Researcher: A lone histidine sits among the largely hydrophobic strand residues of this site on RimM, a bacterial ribosome maturation factor. The target sequence is MAESAGGLLWAGKIVAPHGLKGGLKVRTSPDRFPLLENCRRLVLRHADGRLDPRQVMLAAAGKKGFFLRLRDVEEIDEAEKLCGCDILIDPAEIPEDPRDDRYPFKLIGLSVVDGRLGDLGTVEDFFTTAAHGILVVEGRFGEVLIPAIGRFLTEIDRERGIIVADLPEGLVATE

The starting nanobody, our first baseline, is QVQLQESGGGLVQPGGSLRLSCAASGTDRPILALGWYRQAPGKERELVASIFGDDFTEYAESVEGRFTISRDNVKNTLYLQMNSLKPEDTAMYYCRDDRRRSWGQGTQVTVSS

Co-folded model of the target and the binder:
């Protein structure tokens, strides 16, 4: 799986042209759909690592995947040249509104501090399970996976860049 | 790639017990979010129990008090102890690495009189 890089969040991979007029078929996971559906700008990462900012003209989920149209990609030949690129999204484009389904990705980059264990590290990613969302935190205990529920995440202070946590015993692997 | 292999399923009478195992391989790092799921015939797959970190656990309401999820980090193995089994517990049981979205192949549990 391609990963986030340089403060940008991985959102999918272009895998095929879609149609004759420059549409693009994207392979991704459903937890990335909120990022893709409402982004206005994204960054393509080419196989050689080159970053290629693009404007989104159309983004839509379909039965067989996710589809994009990008500015200045208007023919199938152009779309074919983009196959294999990773799609990255700048977290700065995510709204600050906690009610937006993209808001959990806005928490990436914040430090998590637990009342008992102290600094757990930085939120690096977010994913979902059948039960709830999960924050991926990386720090001095290694990777820590935290259910994103109010009982555990007691305060989010975006001005200080801190999430205050009250985690139950056993949630953090300390061995 | 993480690989998961379930075992321990079988046929058991109502009120009986089974212990499922899920052996994990293909990684040097601890798997920190593991779950047991089940799928009965004609139904959607549902979460049964989850374990996070060392031993933080959560259970579906239908199994709470009867099932216990645990793991052995030395053997890199996830367990589901199932007690007081009921016919409605009949299903194919799967383990999953929730972080990597990887599934095992499943093991059948059948509870019938």
């Amino acid at each position: 799986m391609a990963e986030s890089a340089g403060g940008l969040l991985w959102a999918g991979k272009i895998v095929a042209p879609h149609g004759l007029k420059g549409g693009l078929k994207v392979r991704t996971s459903p937890d990335r759909f909120p990022l893709l559906e409402n982004c206005r700008r994204l960054v393509l990462r080419h196989a050689d690592g080159r970053l290629d900012p693009r404007q989104v003209m159309l983004a839509a989920a379909g039965k067989k995947g996710f589809f994009l149209r990008l500015r200045d990609v208007e023919e199938i030949d152009e779309a074919e040249k983009l196959c294999g690129c990773d799609i990255l999204i700048d977290p700065a484009e995510i709204p600050e509104d906690p009610r937006d389904d993209r808001y959990p990705f806005k928490l990436i980059g914040l430090s998590v501090v637990d009342g008992r264990l102290g600094d757990l590290g930085t939120v690096e990613d977010f994913f979902t399970t059948a039960a709830h969302g999960i924050l991926v935190v990386e720090g001095r205990f290694g990777e820590v996976l935290i259910p994103a529920i109010g009982r555990f995440l007691t305060e989010i202070d975006r001005e200080r860049g801190i999430i205050v946590a009250d985690l139950p015993e056993g949630l953090v692997a300390t061995e | 790639q993480v690989q998961l292999q379930e075992s321990g399923g079988g046929l058991v009478q109502p009120g009986g017990s089974l212990r499922l195992s899920c052996a994990a391989s293909g990684t040097d790092r601890p798997i920190l979010a593991l779950g047991w799921y089940r799928q009965a015939p004609g139904k959607e797959r549902e979460l049964v129990a989850s374990i996070f970190g060392d031993d933080f656990t959560e259970y579906a309401e239908s199994v709470e008090g009867r099932f216990t999820i645990s793991r052995d980090n030395v053997k890199n193995t996830l367990y589901l102890q199932m007690n007081s089994l009921k016919p409605e517990d009949t299903a194919m049981y799967y383990c999953r690495d929730d972080r990597r979205r990887s599934w095992g192949q499943g093991t059948q549990v059948t509870v019938s009189s």

Both chains are numbered sequentially, without an antibody scheme. What kind of evidence do we have?

Modeller: All structures and binding outcomes here are computed predictions, not measurements. That histidine is target H132, and the nanobody's CDR2 lies against it.

Researcher: What does F52D/R99S do to the binder?

Modeller: Predicted binding is far weaker, with no reliable placement on the target. Binder F52 in CDR2 rests against target H132, I134, P147 and L171. R99 in CDR3 lies along target F127, V136 and L145 and forms a salt bridge with E143. Short polar side chains probably cannot cover these surfaces, though either replacement could be responsible.

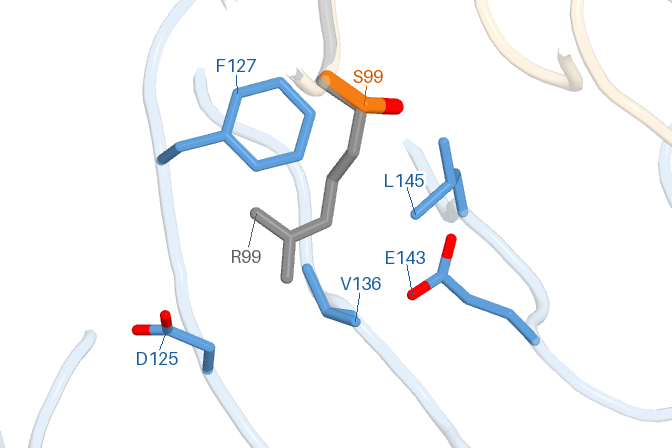
R99S overlaid on the earlier pose near target F127, V136, E143 and L145, with the old side chain gray, the new orange and target residues blue. Each close-up shows one of several predicted models, with close polar atoms joined by dashes; the description keeps to bonds found in a majority of the models.

Researcher: And F52Y alone?

Modeller: It is expected to help, and becomes the baseline. Tyrosine keeps the aromatic ring and the same target neighbours. Its hydroxyl shows no new hydrogen bond, so the contacts leave the gain unexplained.

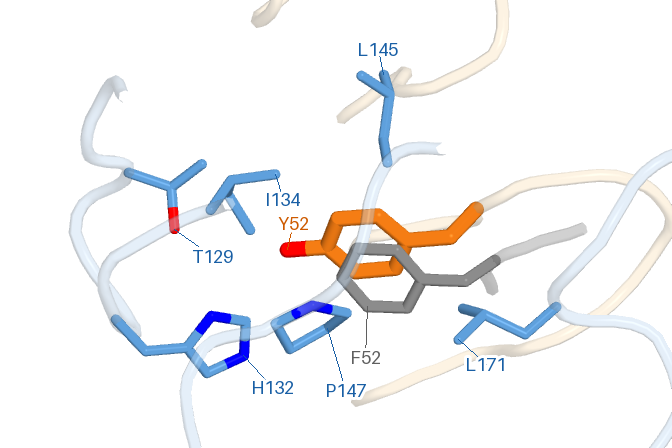
F52Y among target H132, I134, P147 and L171.

Researcher: How about G53Y/F56M, both in CDR2?

Modeller: The pair is predicted to diminish binding sharply, leaving the pose uncertain. Binder G53 only grazes target G170, L171 and A173, while F56 nestles against F152, P168 and L171. Tyrosine may crowd the loop, or methionine may be a poor substitute for a flat ring.

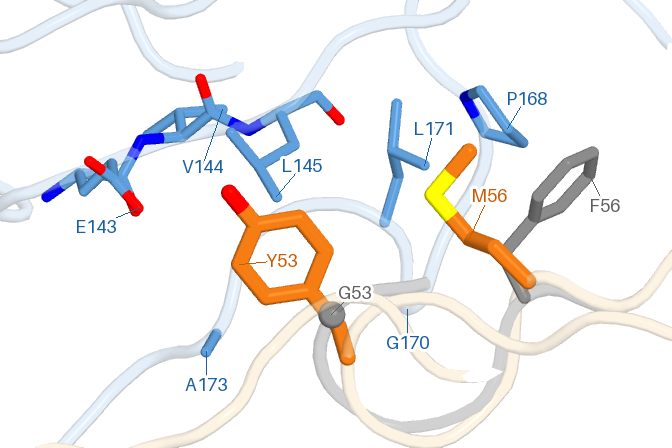
G53Y/F56M overlaid on the earlier pose near target P168, G170, L171 and A173.

Researcher: What happens with D55G/R99K?

Modeller: Predicted binding is greatly reduced, and no dependable pose emerges. Binder D55 makes a backbone-to-backbone hydrogen bond with target G170, which glycine might loosen by making CDR2 more flexible. Lysine keeps the charge at 99, but this variant cannot separate their effects.

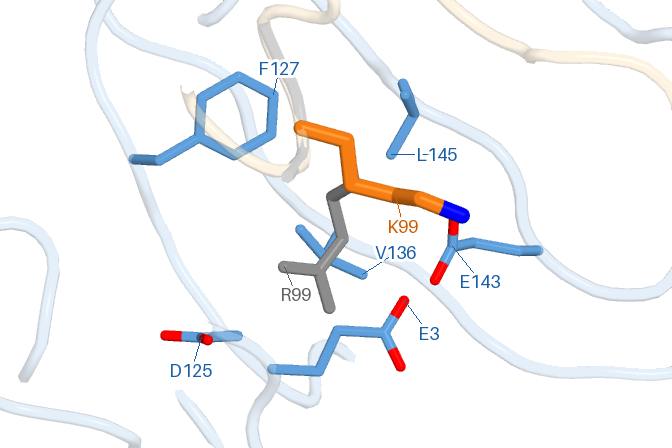
R99K overlaid on the earlier pose near target F127, V136, E143 and L145.

Researcher: And A33L/D55E?

Modeller: This variant is expected to hurt. In CDR1, A33 just brushes target L145, whereas leucine meets both I134 and L145. However, E55 loses the G170 bond and the pose shifts. Binder D54 and F56 pick up target E169 and R151 respectively, while L32 leaves E143 and L145, and Y52 leaves I134. The new contacts apparently do not make up for the old.

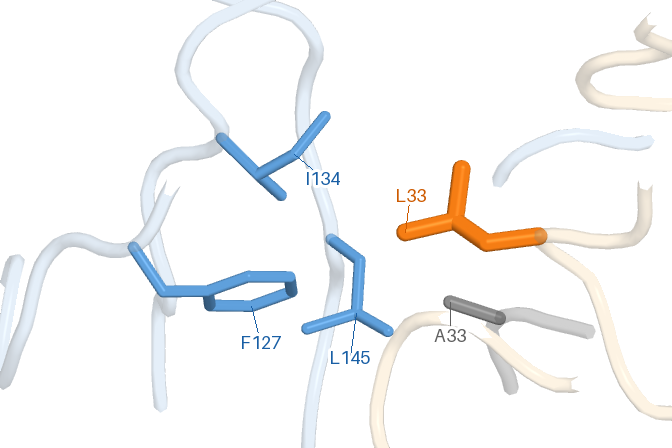
A33L beside target F127, I134 and L145.

Researcher: What about R101V in CDR3?

Modeller: Predicted binding is weaker. The arginine hydrogen-bonds to target S29 and forms a salt bridge with D31, while valine holds no lasting contact. Those polar interactions seem to outweigh any repulsion from the target's nearby R32.

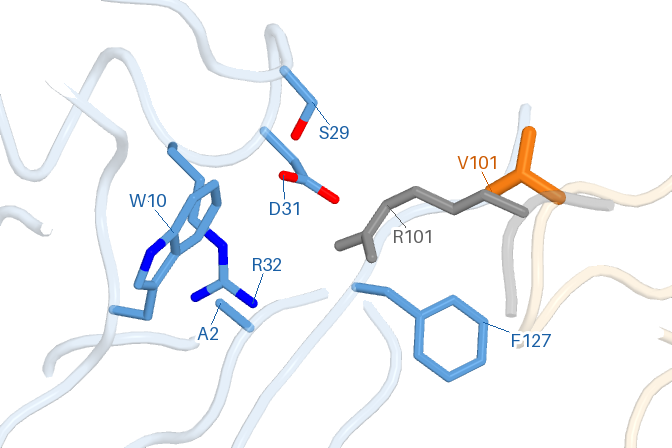
R101V near target S29, D31 and R32.

Researcher: How does L32P/D98G fare?

Modeller: It is expected to hurt badly, and the binder cannot be placed with confidence. Binder L32 in CDR1 leans on target E143 and L145, and D98 in CDR3 on T129. Proline restricts a backbone and glycine frees it, so either could reshape its loop as well as removing contact surface.

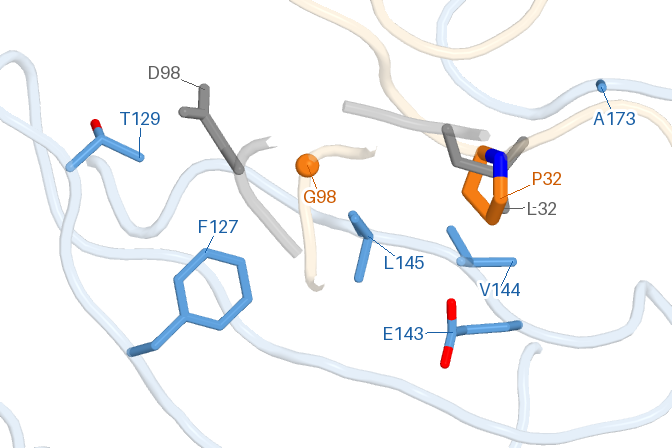
L32P/D98G near target T129, E143 and L145.

Researcher: What does R99N do by itself?

Modeller: Predicted binding is much weaker, without a trustworthy pose. Asparagine is neutral and probably too short to span target F127, V136 and L145 and reach E143. This isolates position 99 as sensitive, though it does not separate length from charge.

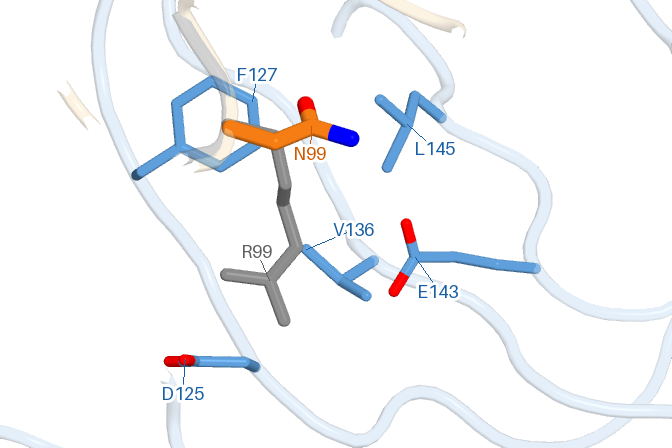
R99N overlaid on the earlier pose near target F127, V136, E143 and L145.

Researcher: And D54T/F56Y in CDR2?

Modeller: Together they are predicted to boost binding, and both enter the baseline. Threonine preserves the backbone bond from 54 to target G170, although it lies less closely against G170 and A173. Y56 retains the ring's contacts with F152, P168 and L171 and adds a hydrogen bond to R151. That bond is a plausible cause, but threonine may contribute too.

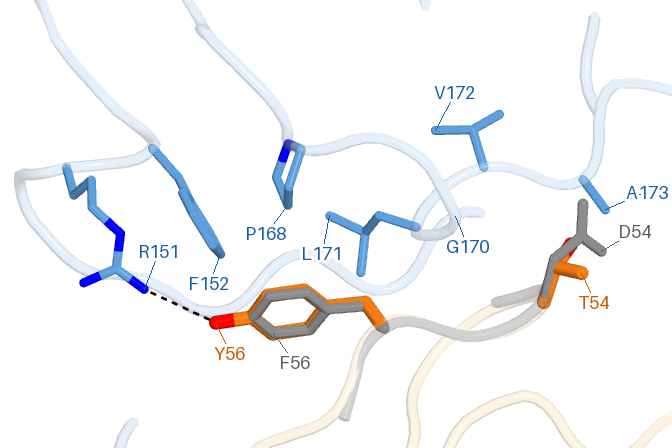
D54T/F56Y beside target R151, F152, P168, G170 and L171.

Researcher: What comes of Y56L/D98L?

Modeller: Predicted binding is severely reduced, and the pose is unresolved. Leucine at 56 has neither the ring that meets target F152 nor the hydroxyl for R151. At 98 it puts a nonpolar group where aspartate meets T129. Either could account for the drop.

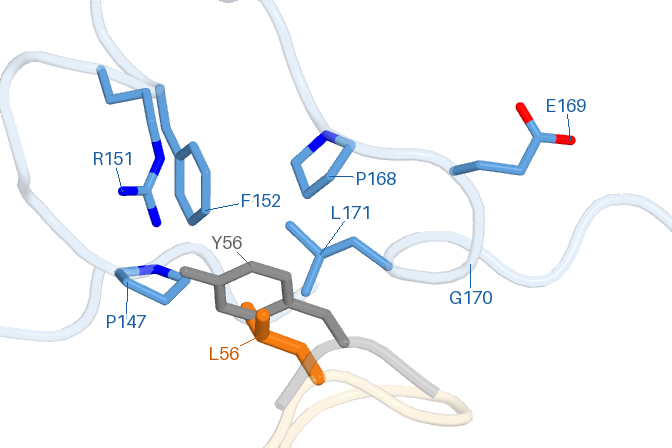
Y56L near target R151, F152, P168 and L171.

Researcher: How about Y52D/G53T?

Modeller: These replacements are expected to hurt greatly, with no credible docking position. Aspartate swaps the ring for a charge beside hydrophobic target I134, P147 and L171. Threonine adds a branched side chain where glycine skims G170 and L171. Both are plausible liabilities, and neither is isolated.

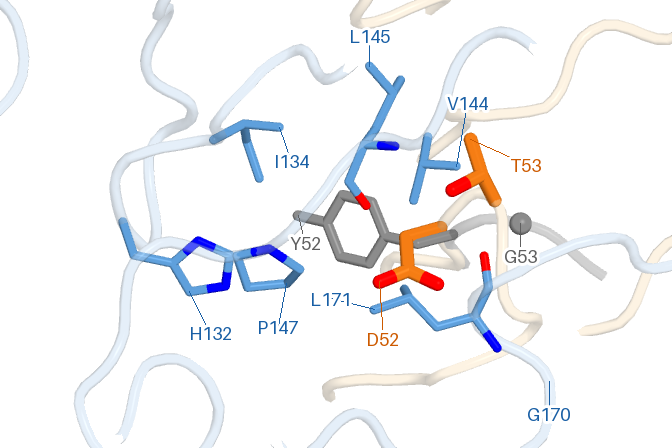
Y52D/G53T overlaid on the earlier pose near target H132, I134, G170 and L171.

Researcher: And L32Y/D98P?

Modeller: Predicted binding is far weaker. Binder 32 trades target E143 and L145 for A173, and 98 trades T129 for F127 and I134. Framework L47 also loses target A130 and A131, and Y52 loses H132. The disturbance appears to spread well beyond the replaced residues.

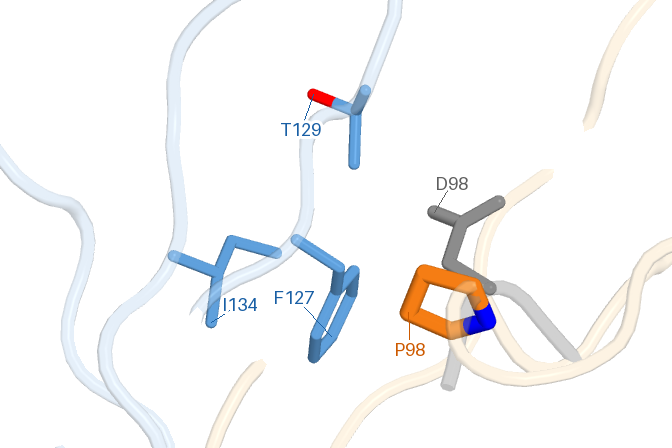
D98P beside target F127, T129 and I134.

Researcher: What does E58T do, at the end of CDR2?

Modeller: It is predicted to diminish binding. The glutamate rests against target H132 and hydrogen-bonds to it, while threonine makes no persistent contact. It is polar too, but probably lacks the reach.

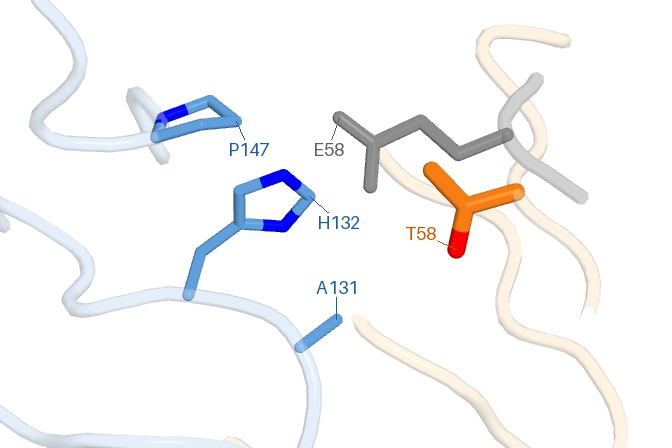
E58T near target A131, H132 and P147.

Researcher: What about D55S/R99K?

Modeller: Predicted binding is stronger, making this the baseline. S55 keeps the backbone bond to target G170. K99 still covers F127, V136 and L145, and lies against E143 while keeping the salt bridge. Binder R101 regains its bond to target S29, close to R32, and L47 loses A131. Lysine evidently fits, which points to glycine as the likelier problem in D55G/R99K, although the baseline differs. Neither replacement can take sole credit here.

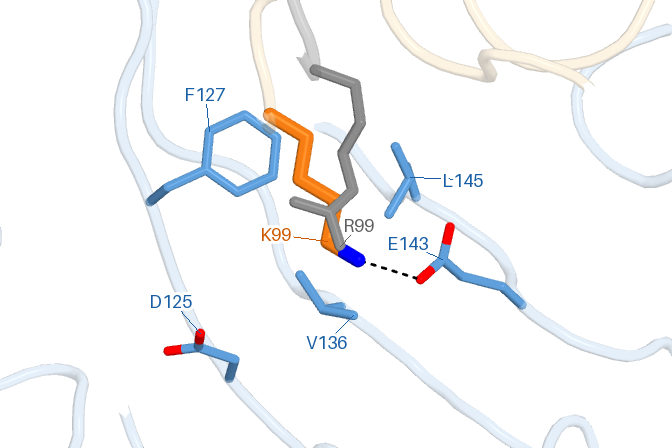
R99K beside target F127, V136, E143 and L145.

Researcher: And Y52R?

Modeller: Predicted binding is strongly reduced. Of the tyrosine's target partners, arginine keeps only I134, giving up H132, P147 and L171. Binder E58 also stops resting against H132. A flexible, charged chain seems ill suited to a patch that accommodates an aromatic ring.

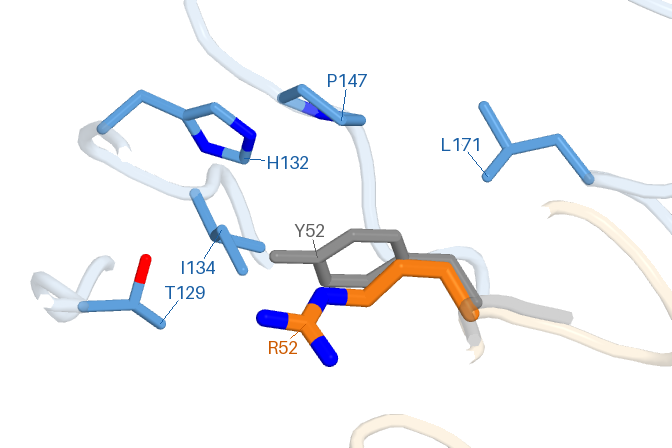
Y52R near target H132, I134, P147 and L171.

Researcher: What does A33L do alone?

Modeller: Predicted binding is essentially unchanged, so the baseline stays. Alanine lightly touches target F127 and L145, whereas leucine settles against F127 and I134. Binder Y52 loses H132, perhaps cancelling the gain. This suggests D55E is the costlier half of A33L/D55E, again allowing for different baselines.

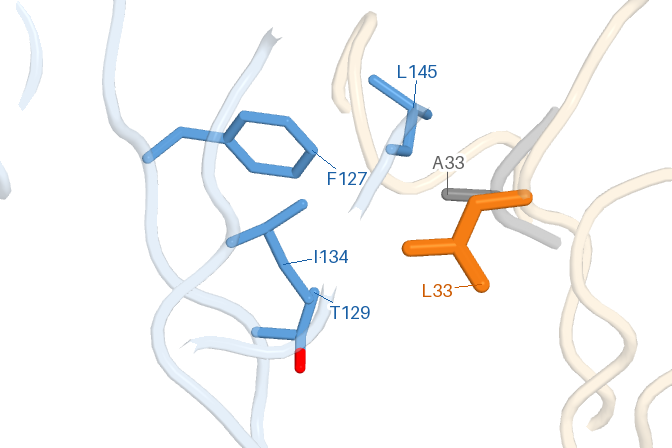
A33L beside target F127, I134 and L145.

Researcher: Which design is best overall?

Modeller: The one carrying F52Y/D54T/D55S/F56Y/R99K. Its predicted binding is far stronger than the start's, and its modelled interface is confident. Binder R100 also forms a salt bridge with target E3, and Q1 touches M1. The sequence is QVQLQESGGGLVQPGGSLRLSCAASGTDRPILALGWYRQAPGKERELVASIYGTSYTEYAESVEGRFTISRDNVKNTLYLQMNSLKPEDTAMYYCRDDKRRSWGQGTQVTVSS

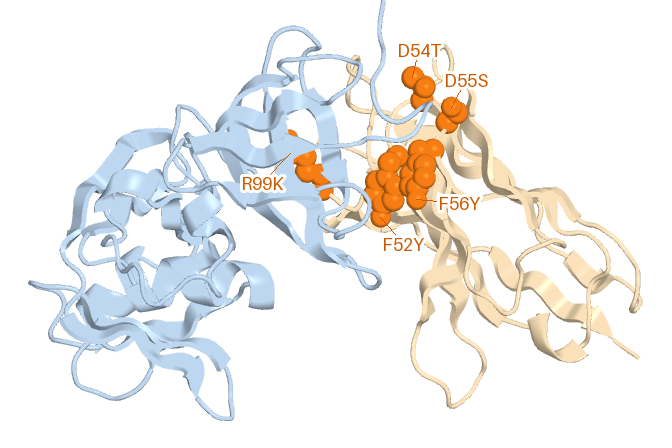
The final complex, with the target pale blue, the binder pale orange and side chains that differ from the start as orange spheres.

Researcher: So what does this target want from a binder?

Modeller: The predictions favor an aromatic ring at binder 52, preferably tyrosine, against target H132, I134, P147 and L171. They favor tyrosine at 56 too, meeting F152, P168 and L171 and bonding to R151. Positions 54 and 55 should keep their backbone bonds to G170, as threonine and serine do. Position 99 suits a long, positive side chain that crosses the hydrophobic strand surface to E143. Glutamate at 58 and arginine at 101 supply the reach for H132 and for S29 and D31, respectively.

The predictions argue against charge at 52 and short side chains at 58, 99 or 101, and extra bulk at 33 brings no clear benefit. Keeping L32, G53 and D98, and avoiding glycine or glutamate at 55, also looks prudent, though that evidence comes only from paired replacements.